# Side chain by side chain: an antibody against SsrA-binding protein

The target was bacterial SsrA-binding protein: MNVYAENKKALHEFEVQETLEAGIELLGIEVKSVRSHKISLVGSYIFPRHGEVWLVGATIAPYQPNNTPKDYEQTRERKILLRKQEIQYLIGKFSTKGLTLLPLRVYNKNNRIKLLIAVARKFKKHDKRERMKERETHRTVERTLKEI

The starting antibody Fv, with heavy (H:) and light (L:) chains each numbered sequentially, was: VH: DVQLQESGPSLVKPSQTLSLTCSVTGDSLSGGFWSWIRKFPGNRLEYMGYVLSNGVTKYNPSLKSRISITRDTSKNQYYLDLNSVTTEDTATYYCANNINGYWGQGTLVTVSA VL: DIVLTQSPATLSVTPGNSVSLSCRASQSIYISLHWYQQKSHESPRLLIKYASTRESGIPSRFRGRGRGTRFRLSINSVETEDFGMYFCQQQDNSLSTFGGGTKLEIK

Predicted complex (target, then binder):
């Protein structure tokens, strides 16, 4: 599995409860950028709009800046590609108290760019303090990333 | 408890830059849209823009050439700069993470010669 | 830009009676509509998010409903503390907008 980006910082703050695999609606010029690891998921989120779900705050830098349209927005919102039943499921989760939807990983699967989405809950202040031995937290995040 | 508090000048002269600070306590700058919203005389609310914890911003097109929203995660603060103000920018300015129900108390800024 | 039209602009009611406030969007926003209350000299208070989900600590007499372009906020048995301004906000487009407000006042 070729991984183009991971959102390790999110795992310091959020406990993953479940994951879904999705597609991302990319511009043609963005595909090369993503495959060249020019995508960052840090600080991005998933939000509902128009009965769809969207990746907000992710950055895709131009592969060749001089050959990129001047009006290209690196931080544009991007539609997440899911089956209708999965969209309805996630929309229900946006209303649930204490849940946050966020991207974890962008990777190659069968020559297609895929996005791993998490339904996650922010760690409580007490739990976060007990996990904040930095070395142990780092190992826990790395172990979680291997299992998902 | 998360609390937001605006700080900055209450009086600004036309053509100057309006600069405000939002101080956030009780949690880090994470999750959601860290926003500036203003209320004009006559009770009209305008969403000015937001910054995310990673520094990504989005601005109201009507303000795009004049507005800058930034953050400093080490100070747990975010900021509004509104350039070239006129008397029409007189309003109560709020910082907010409004979907999570967090609003500052608001600060009245008057633009007057 | 998505325009939110609130009606009526002012609603006079005797405490104990029920009211319904309207918010109409210029295009479909699915369920991405939030309701706020603002009393004099106070900050806005989030009541309802995503059309129908009450925020924590909001009394059950407040109910939101709607989807697409038509949304309503109902207040059953209005109490004296409920008087003030009510705003709807959309967060469906990349940048949010607010309605013009409804003033709820004592009859």
């Amino acid at each position: 599995m070729n991984v183009y980006a991971e959102n390790k910082k999110a795992l310091h703050e959020f406990e993953v409860q479940e994951t879904l695999e999705a597609g991302i609606e990319l511009l043609g010029i963005e595909v090369k950028s993503v495959r060249s690891h020019k995508i960052s998921l840090v600080g991005s989120y998933i939000f509902p709009r128009h009965g769809e779900v969207w990746l907000v705050g992710a950055t895709i830098a131009p592969y060749q800046p001089n050959n990129t349209p001047k009006d290209y927005e690196q931080t544009r919102e991007r539609k997440i590609l899911l089956r209708k039943q999965e969209i309805q499921y996630l929309i229900g989760k946006f209303s649930t108290k204490g849940l946050t939807l966020l991207p974890l990983r962008v990777y190659n699967k069968n020559n297609r760019i895929k996005l791993l989405i998490a339904v996650a809950r922010k760690f409580k202040k007490h739990d976060k303090r007990e996990r904040m031995k930095e070395r142990e937290t780092h190992r826990t995040v790395e172990r979680t990333l291997k299992e998902i | 408890d998360v609390q937001l508090q605006e700080s900055g000048p209450s009086l600004v002269k036309p053509s100057q830059t309006l600069s405000l600070t939002c101080s956030v306590t009780g949690d880090s700058l994470s999750g959601g849209f860290w926003s500036w919203i203003r209320k004009f005389p006559g009770n009209r609310l305008e969403y000015m823009g937001y910054v995310l914890s990673n520094g990504v911003t989005k601005y109201n097109p009507s303000l795009k050439s004049r507005i800058s929203i930034t953050r400093d995660t080490s100070k747990n603060q975010y900021y509004l700069d509104l350039n070239s103000v006129t008397t029409e920018d007189t309003a109560t300015y709020y910082c907010a993470n409004n979907i999570n129900g967090y609003w500052g108390q608001g600060t009245l800024v008057t633009v007057s010669a | 830009d998505i325009v939110l039209t609130q009606s009526p602009a002012t609603l006079s009611v005797t405490p104990g009676n029920s009211v319904s406030l309207s918010c109409r969007a210029s295009q479909s926003i699915y369920i991405s509509l939030h309701w706020y209350q603002q009393k004099s000299h106070e900050s806005p208070r989030l009541l309802i998010k995503y059309a129908s989900t009450r925020e924590s600590g909001i009394p059950s007499r407040f109910r939101g409903r709607g989807r697409g372009t038509r949304f309503r906020l109902s207040i059953n048995s209005v109490e004296t503390e409920d008087f003030g301004m009510y705003f709807c906000q959309q967060q469906d487009n990349s940048l949010s907008t607010f309605g013009g407000g409804t003033k709820l006042e004592i009859k």

All structures and effects on binding described here were computed rather than measured, so they may be mistaken.

## Mutant 1: L:Asn93 to Ser

L:Asn93, in CDR-L3, only grazed the target's Arg49. Replacing it with Ser brought a predicted gain, and this mutant became the working design.

The backbone of L:Ser93 now hydrogen-bonded to target Arg49, a job previously done by L:Asp92. Elsewhere, L:Gln91 settled against target Phe47 and L:Tyr50 against target Ser95. The smaller side chain probably let the loop sit more comfortably beside the arginine.

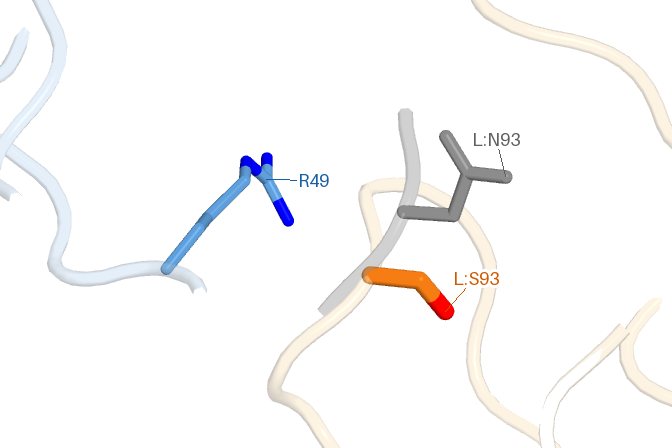
L:Asn93 to Ser beside target Arg49, with the old side chain in gray, the new one in orange and the target in blue. Dashes in these pictures mark polar contacts in a single prediction; the description keeps to bonds found in a majority of the models.

## Mutant 2: H:Asn54 to His and L:Ser56 to Thr

H:Asn54, in CDR-H2, hydrogen-bonded to the target backbone at Val42, Gly43 and Gly57, while L:Ser56, in CDR-L2, brushed target Lys97. Substituting His and Thr, respectively, gave a predicted loss, and neither was kept.

The histidine lost the bond to target Val42, and H:Val56 slipped off target Gly57. The threonine behaved much like the serine. A ring may fit this stretch of backbone less well than a compact amide, though the substitutions were not tested separately.

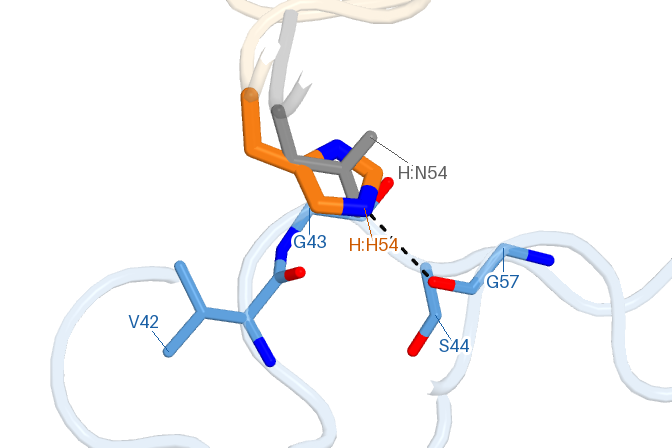
H:Asn54 to His, with target Val42, Gly43, Ser44 and Gly57.

## Mutant 3: H:Gly31 to Ser

This substitution added a side chain to H:Gly31 in CDR-H1, whose backbone hydrogen-bonded to target Tyr45. Predicted binding was essentially unchanged, so glycine stayed.

The serine lay against target Tyr45 and bonded to target Lys122, but the original backbone bond disappeared, as did the contact between H:Ile99 and target Phe47. The trade appears to have been even.

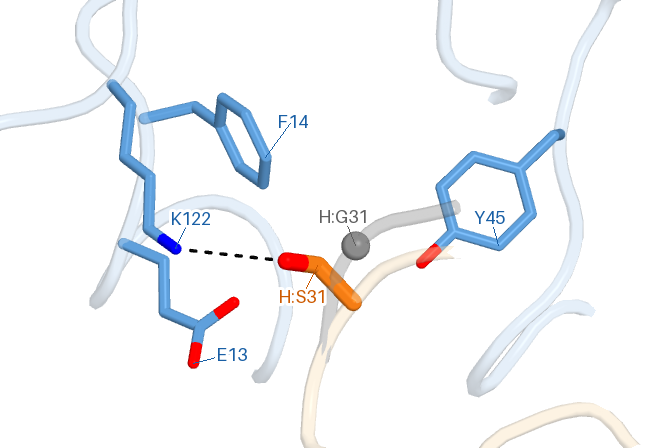
H:Gly31 to Ser among target Glu13, Phe14, Tyr45 and Lys122.

## Mutant 4: H:Gly32 to Glu and H:Tyr50 to Phe

Both original residues made only light contact: H:Gly32 in CDR-H1 with target Tyr45, and H:Tyr50 in CDR-H2 with target Val56 and Glu77. The pair of substitutions produced a predicted loss and was dropped.

The glutamate found no salt bridge, the phenylalanine had no lasting contact with the target, and L:Ser93 lost its bond to target Arg49. An unpaired charge, the missing tyrosine hydroxyl, or both could have been responsible.

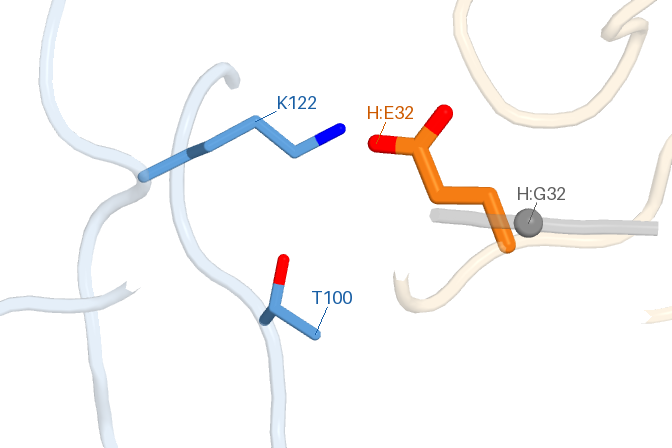
H:Gly32 to Glu, shown with target Thr100 and Lys122.

## Mutant 5: H:Gly31 to Ser and L:Ile31 to Leu

Serine again replaced H:Gly31, the backbone partner of target Tyr45, while leucine replaced L:Ile31, a CDR-L1 residue resting against target Ile91. The prediction hardly moved, and the working design stood.

H:Ser31 bonded to target Lys122 as H:Ser30 let go of it, and H:Gly32 took over the backbone bond to target Tyr45. The leucine made no consistent target contact, suggesting that the isoleucine's contact had been dispensable.

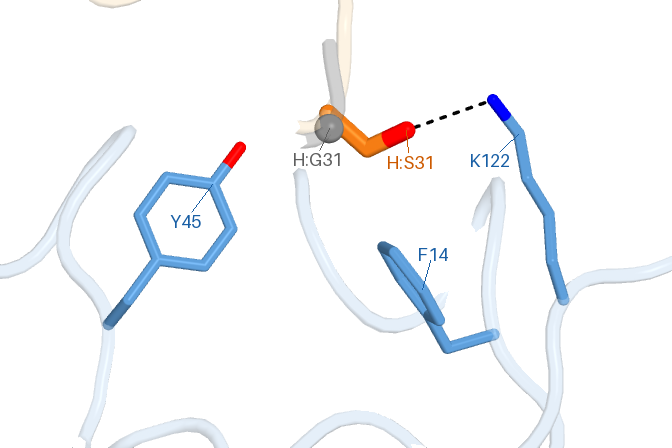
H:Gly31 to Ser near target Phe14, Tyr45 and Lys122.

## Mutant 6: L:Ser93 to Leu

L:Ser93, which held target Arg49 through its backbone, was exchanged for a larger, hydrophobic leucine. A predicted loss followed, and serine was retained.

The leucine nestled among target Phe47, Arg49, Val56 and Glu77, but its backbone bond was gone, along with the hydrogen bonds from L:Asp92 to target His50. The added bulk probably shifted the loop, costing polar contacts that the extra packing could not repay.

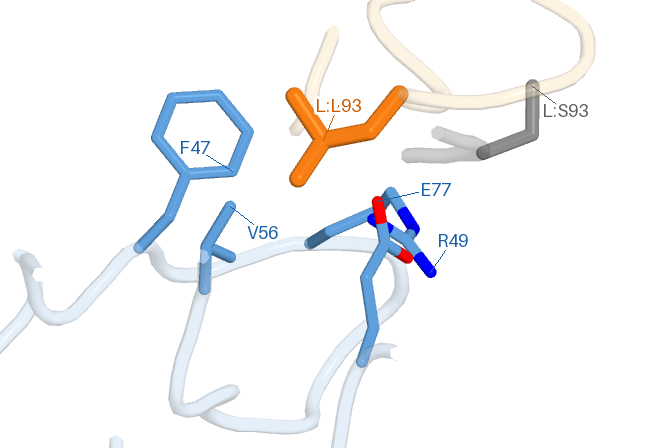
L:Ser93 to Leu with target Phe47, Arg49, Val56 and Glu77, the old binder superimposed on the new pose.

## Mutant 7: H:Ser30 to Thr and L:Lys49 to Arg

H:Ser30, in CDR-H1, hydrogen-bonded to target Tyr45 and Lys122, and the framework residue L:Lys49 skimmed target Ser95 and Lys97. Together the substitutions were predicted to be neutral, and neither was carried forward.

The threonine preserved the serine's bonds and added contact with target Glu13, while the arginine only just reached target Ser95. Each retained its predecessor's chemistry, a hydroxyl or a positive charge, which likely explains the level result.

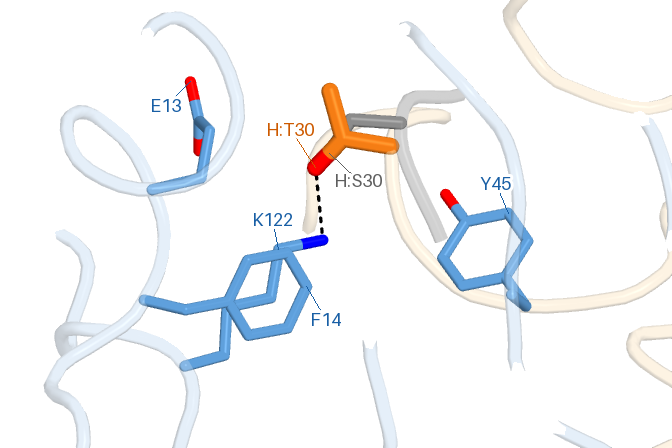
H:Ser30 to Thr alongside target Glu13, Phe14, Tyr45 and Lys122.

## Mutant 8: L:Lys49 to Gln

Glutamine removed the charge from L:Lys49, at the fringe of target Ser95 and Lys97. Neither a gain nor a loss was predicted, so lysine remained.

The glutamine had no stable partner on the target, although nearby L:Thr53 moved against target Ser95. A positive charge here seemed unnecessary.

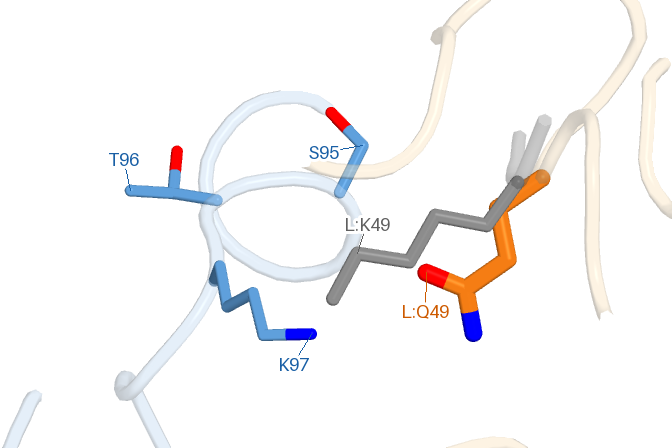
L:Lys49 to Gln opposite target Ser95, Thr96 and Lys97.

## Mutant 9: L:Lys49 to Tyr

The same lysine, with its faint contacts to target Ser95 and Lys97, next became tyrosine. This mutant was set aside with a predicted loss.

The ring pressed against both of those residues, and CDR-H1 gained hydrogen bonds to target Glu13 and Lys122. These added contacts do not explain the result, although a rigid ring may be harder to accommodate here than flexible Lys, Arg or Gln.

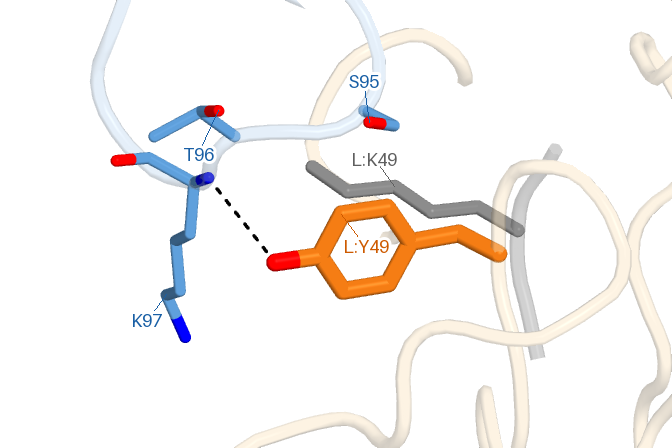
L:Lys49 to Tyr opposite target Ser95, Thr96 and Lys97.

## Mutant 10: H:Ser53 to Asp and L:Ile31 to Thr

H:Ser53, in CDR-H2, lightly touched target Gly43 and Tyr45, and L:Ile31 leaned on target Ile91. Changing both yielded a predicted gain, and they joined L:Ser93 in the working design.

The aspartate hydrogen-bonded to target Tyr45, despite lying near the like charge of target Glu13. The threonine made no steady contact, but its neighbor L:Tyr30 came to rest on target His50, and H:Ser30 met target Phe14. A carboxylate is a good acceptor for a tyrosine hydroxyl, so the new bond plausibly helped, but neither substitution can be credited alone.

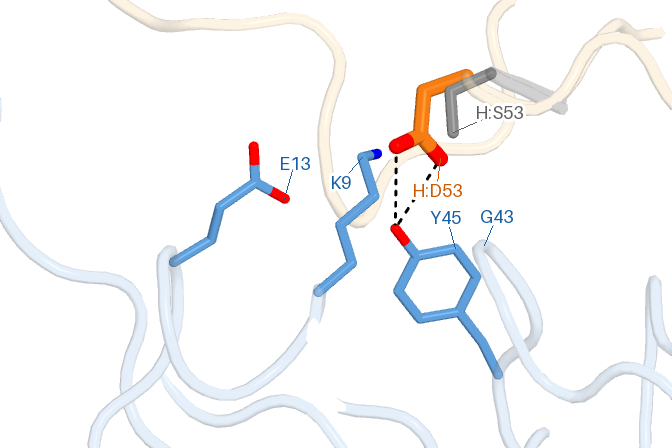
H:Ser53 to Asp, with target Lys9, Glu13, Gly43 and Tyr45.

## Mutant 11: H:Gly31 to Ala and L:Ser93 to Asp

Both original residues bonded through their backbones, H:Gly31 to target Tyr45 and L:Ser93 to target Arg49. The predicted loss was large, and both substitutions were discarded.

The aspartate kept the backbone bond but formed no salt bridge with the arginine. The alanine touched target Tyr45 without bonding to it, and target Lys122 lost its salt bridge to H:Asp27 and its bond to H:Ser30. A disturbed CDR-H1 is one likely cause, though the aspartate may also have contributed.

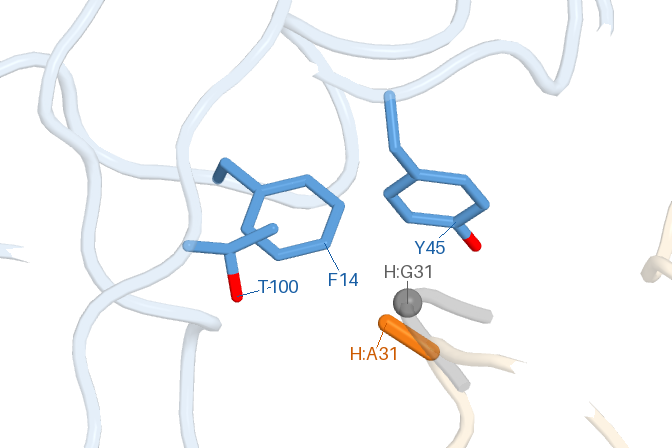
H:Gly31 to Ala near target Phe14, Tyr45 and Thr100.

## Mutant 12: L:Ser93 to Lys

A long, positively charged lysine took the place of L:Ser93, the backbone partner of target Arg49. The outcome was a predicted loss, leaving the working design as it was.

The backbone bond survived, so that bond alone could not account for serine's advantage. Other contacts shuffled, with L:Tyr50 leaving target Ser95. Extra length, or a positive charge near the arginine, may have been the problem.

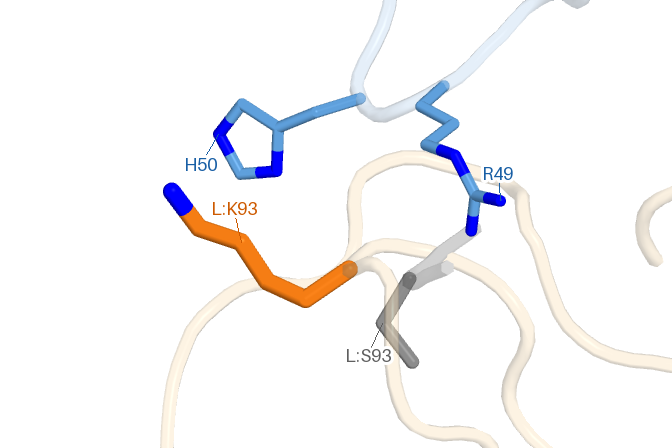
L:Ser93 to Lys beside target Arg49 and His50.

## Mutant 13: H:Asp53 to Arg and L:Tyr30 to Asn

H:Asp53 bonded to target Tyr45 close to target Glu13. L:Tyr30, in CDR-L1, covered target His50 and Gly51 and bonded to the histidine's backbone. Replacing them led to a large predicted loss, and the mutant went no further.

The arginine formed a salt bridge with target Glu13 but gave up the bond to Tyr45, while H:Ser30 lost hold of target Glu13 and Phe14. The asparagine scarcely reached target Gly51. Matching charges apparently could not offset the contacts lost by both chains.

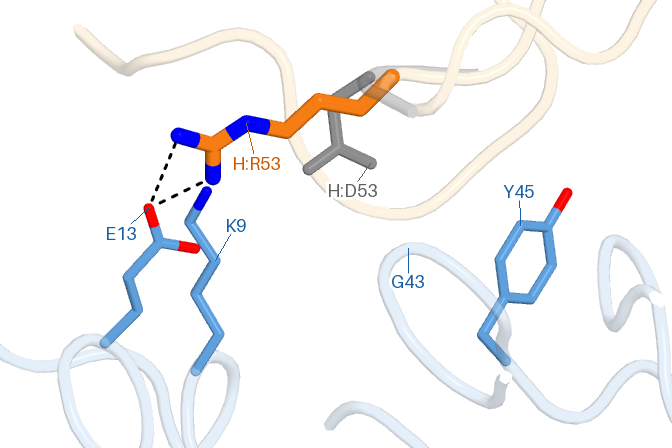
H:Asp53 to Arg, with target Lys9, Glu13, Gly43 and Tyr45.

## Mutant 14: H:Val56 to Thr and L:Ser93 to Asn

H:Val56, in CDR-H2, sat against target Gly57 and Thr75. It became threonine, while L:Ser93, bonded to target Arg49, reverted to asparagine. The combination showed a predicted loss and was not adopted.

The threonine no longer met target Thr75. The asparagine lost the backbone bond, and L:Asp92 lost its bonds to target His50. This fits the earlier preference for serine, although the more polar threonine may have added to the cost.

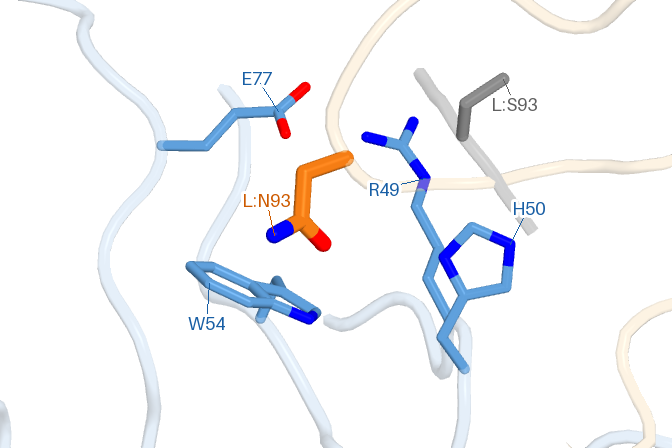
L:Ser93 to Asn among target Arg49, His50, Trp54 and Glu77.

## Mutant 15: H:Tyr50 to Asn

H:Tyr50 made glancing contacts with target Arg49, Val56 and Glu77. Shrinking it to asparagine resulted in a predicted loss, so tyrosine was kept.

The asparagine did not reliably reach the target, and L:Tyr50 parted from target Ser95. Such light contacts explain little, but the heavy-chain ring may have been supporting the surrounding loops.

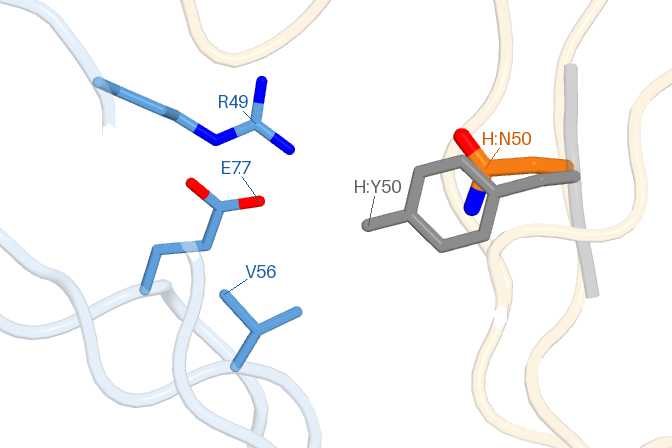
H:Tyr50 to Asn, shown with target Arg49, Val56 and Glu77.

## Mutant 16: H:Ser30 to Tyr and H:Asn54 to Thr

H:Ser30 bonded to target Glu13 and Lys122 and touched Phe14, while H:Asn54 bonded to the target backbone at Val42, Gly43 and Gly57. Substituting both caused a large predicted loss, and neither change was retained.

The tyrosine lay against target Ala10 and Phe14, and the threonine against target Val42 and Gly43, but neither hydrogen-bonded to the target. The salt bridge from L:Glu55 to target Lys97 also vanished. Simple packing was probably a poor replacement for well-aligned polar bonds.

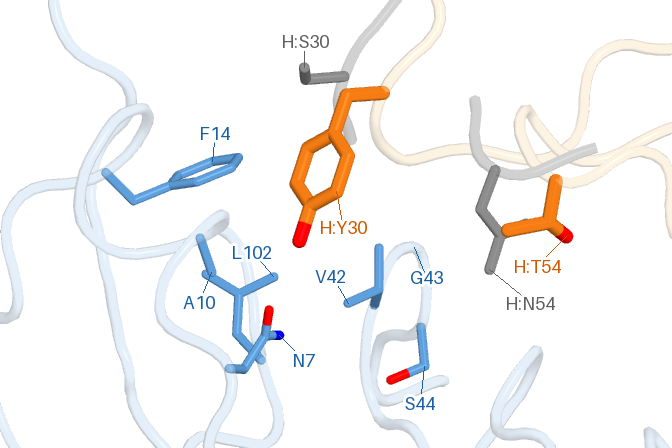
H:Ser30 to Tyr and H:Asn54 to Thr, with target residues including Ala10, Phe14, Val42 and Gly43.

## The final design and what the target wants

The best design was mutant 10, which carried L:Asn93 to Ser, H:Ser53 to Asp and L:Ile31 to Thr. It showed a large predicted gain over the start, with a confidently modelled interface.

Its sequence was: VH: DVQLQESGPSLVKPSQTLSLTCSVTGDSLSGGFWSWIRKFPGNRLEYMGYVLDNGVTKYNPSLKSRISITRDTSKNQYYLDLNSVTTEDTATYYCANNINGYWGQGTLVTVSA VL: DIVLTQSPATLSVTPGNSVSLSCRASQSIYTSLHWYQQKSHESPRLLIKYASTRESGIPSRFRGRGRGTRFRLSINSVETEDFGMYFCQQQDSSLSTFGGGTKLEIK

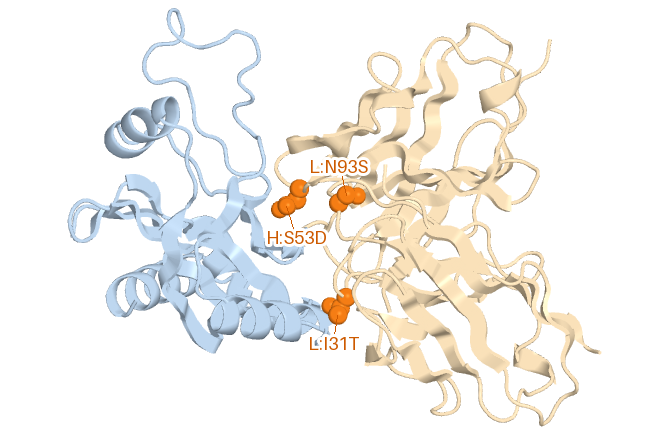
The final complex, with the target in pale blue, the binder in pale orange and side chains that differ from the start as orange spheres.

On the heavy chain, the predictions favored compact residues that make hydrogen bonds. H:Asn54 engaged the target backbone around Gly43 and Gly57, H:Asp53 and H:Gly31 held target Tyr45, and H:Asp27, H:Ser28 and H:Ser30 gathered around target Lys122. Thr was tolerated at H:30, as was Ser at H:31. H:Phe33, H:Leu52 and H:Ile99 gave hydrophobic cover to the target's Phe47 and Val56 patch, though they were never varied.

On the light chain, the predictions favored a small serine at L:93 beside target Arg49, with L:Asp92 and L:Tyr30 holding target His50. L:31 did not need to be hydrophobic, and L:49 accepted flexible polar side chains.

The predictions argued against larger residues at L:93, tyrosine at L:49 and replacing H:Tyr50. Above all, they disfavored mutants that gave up established hydrogen bonds in exchange for more bulk or a new salt bridge.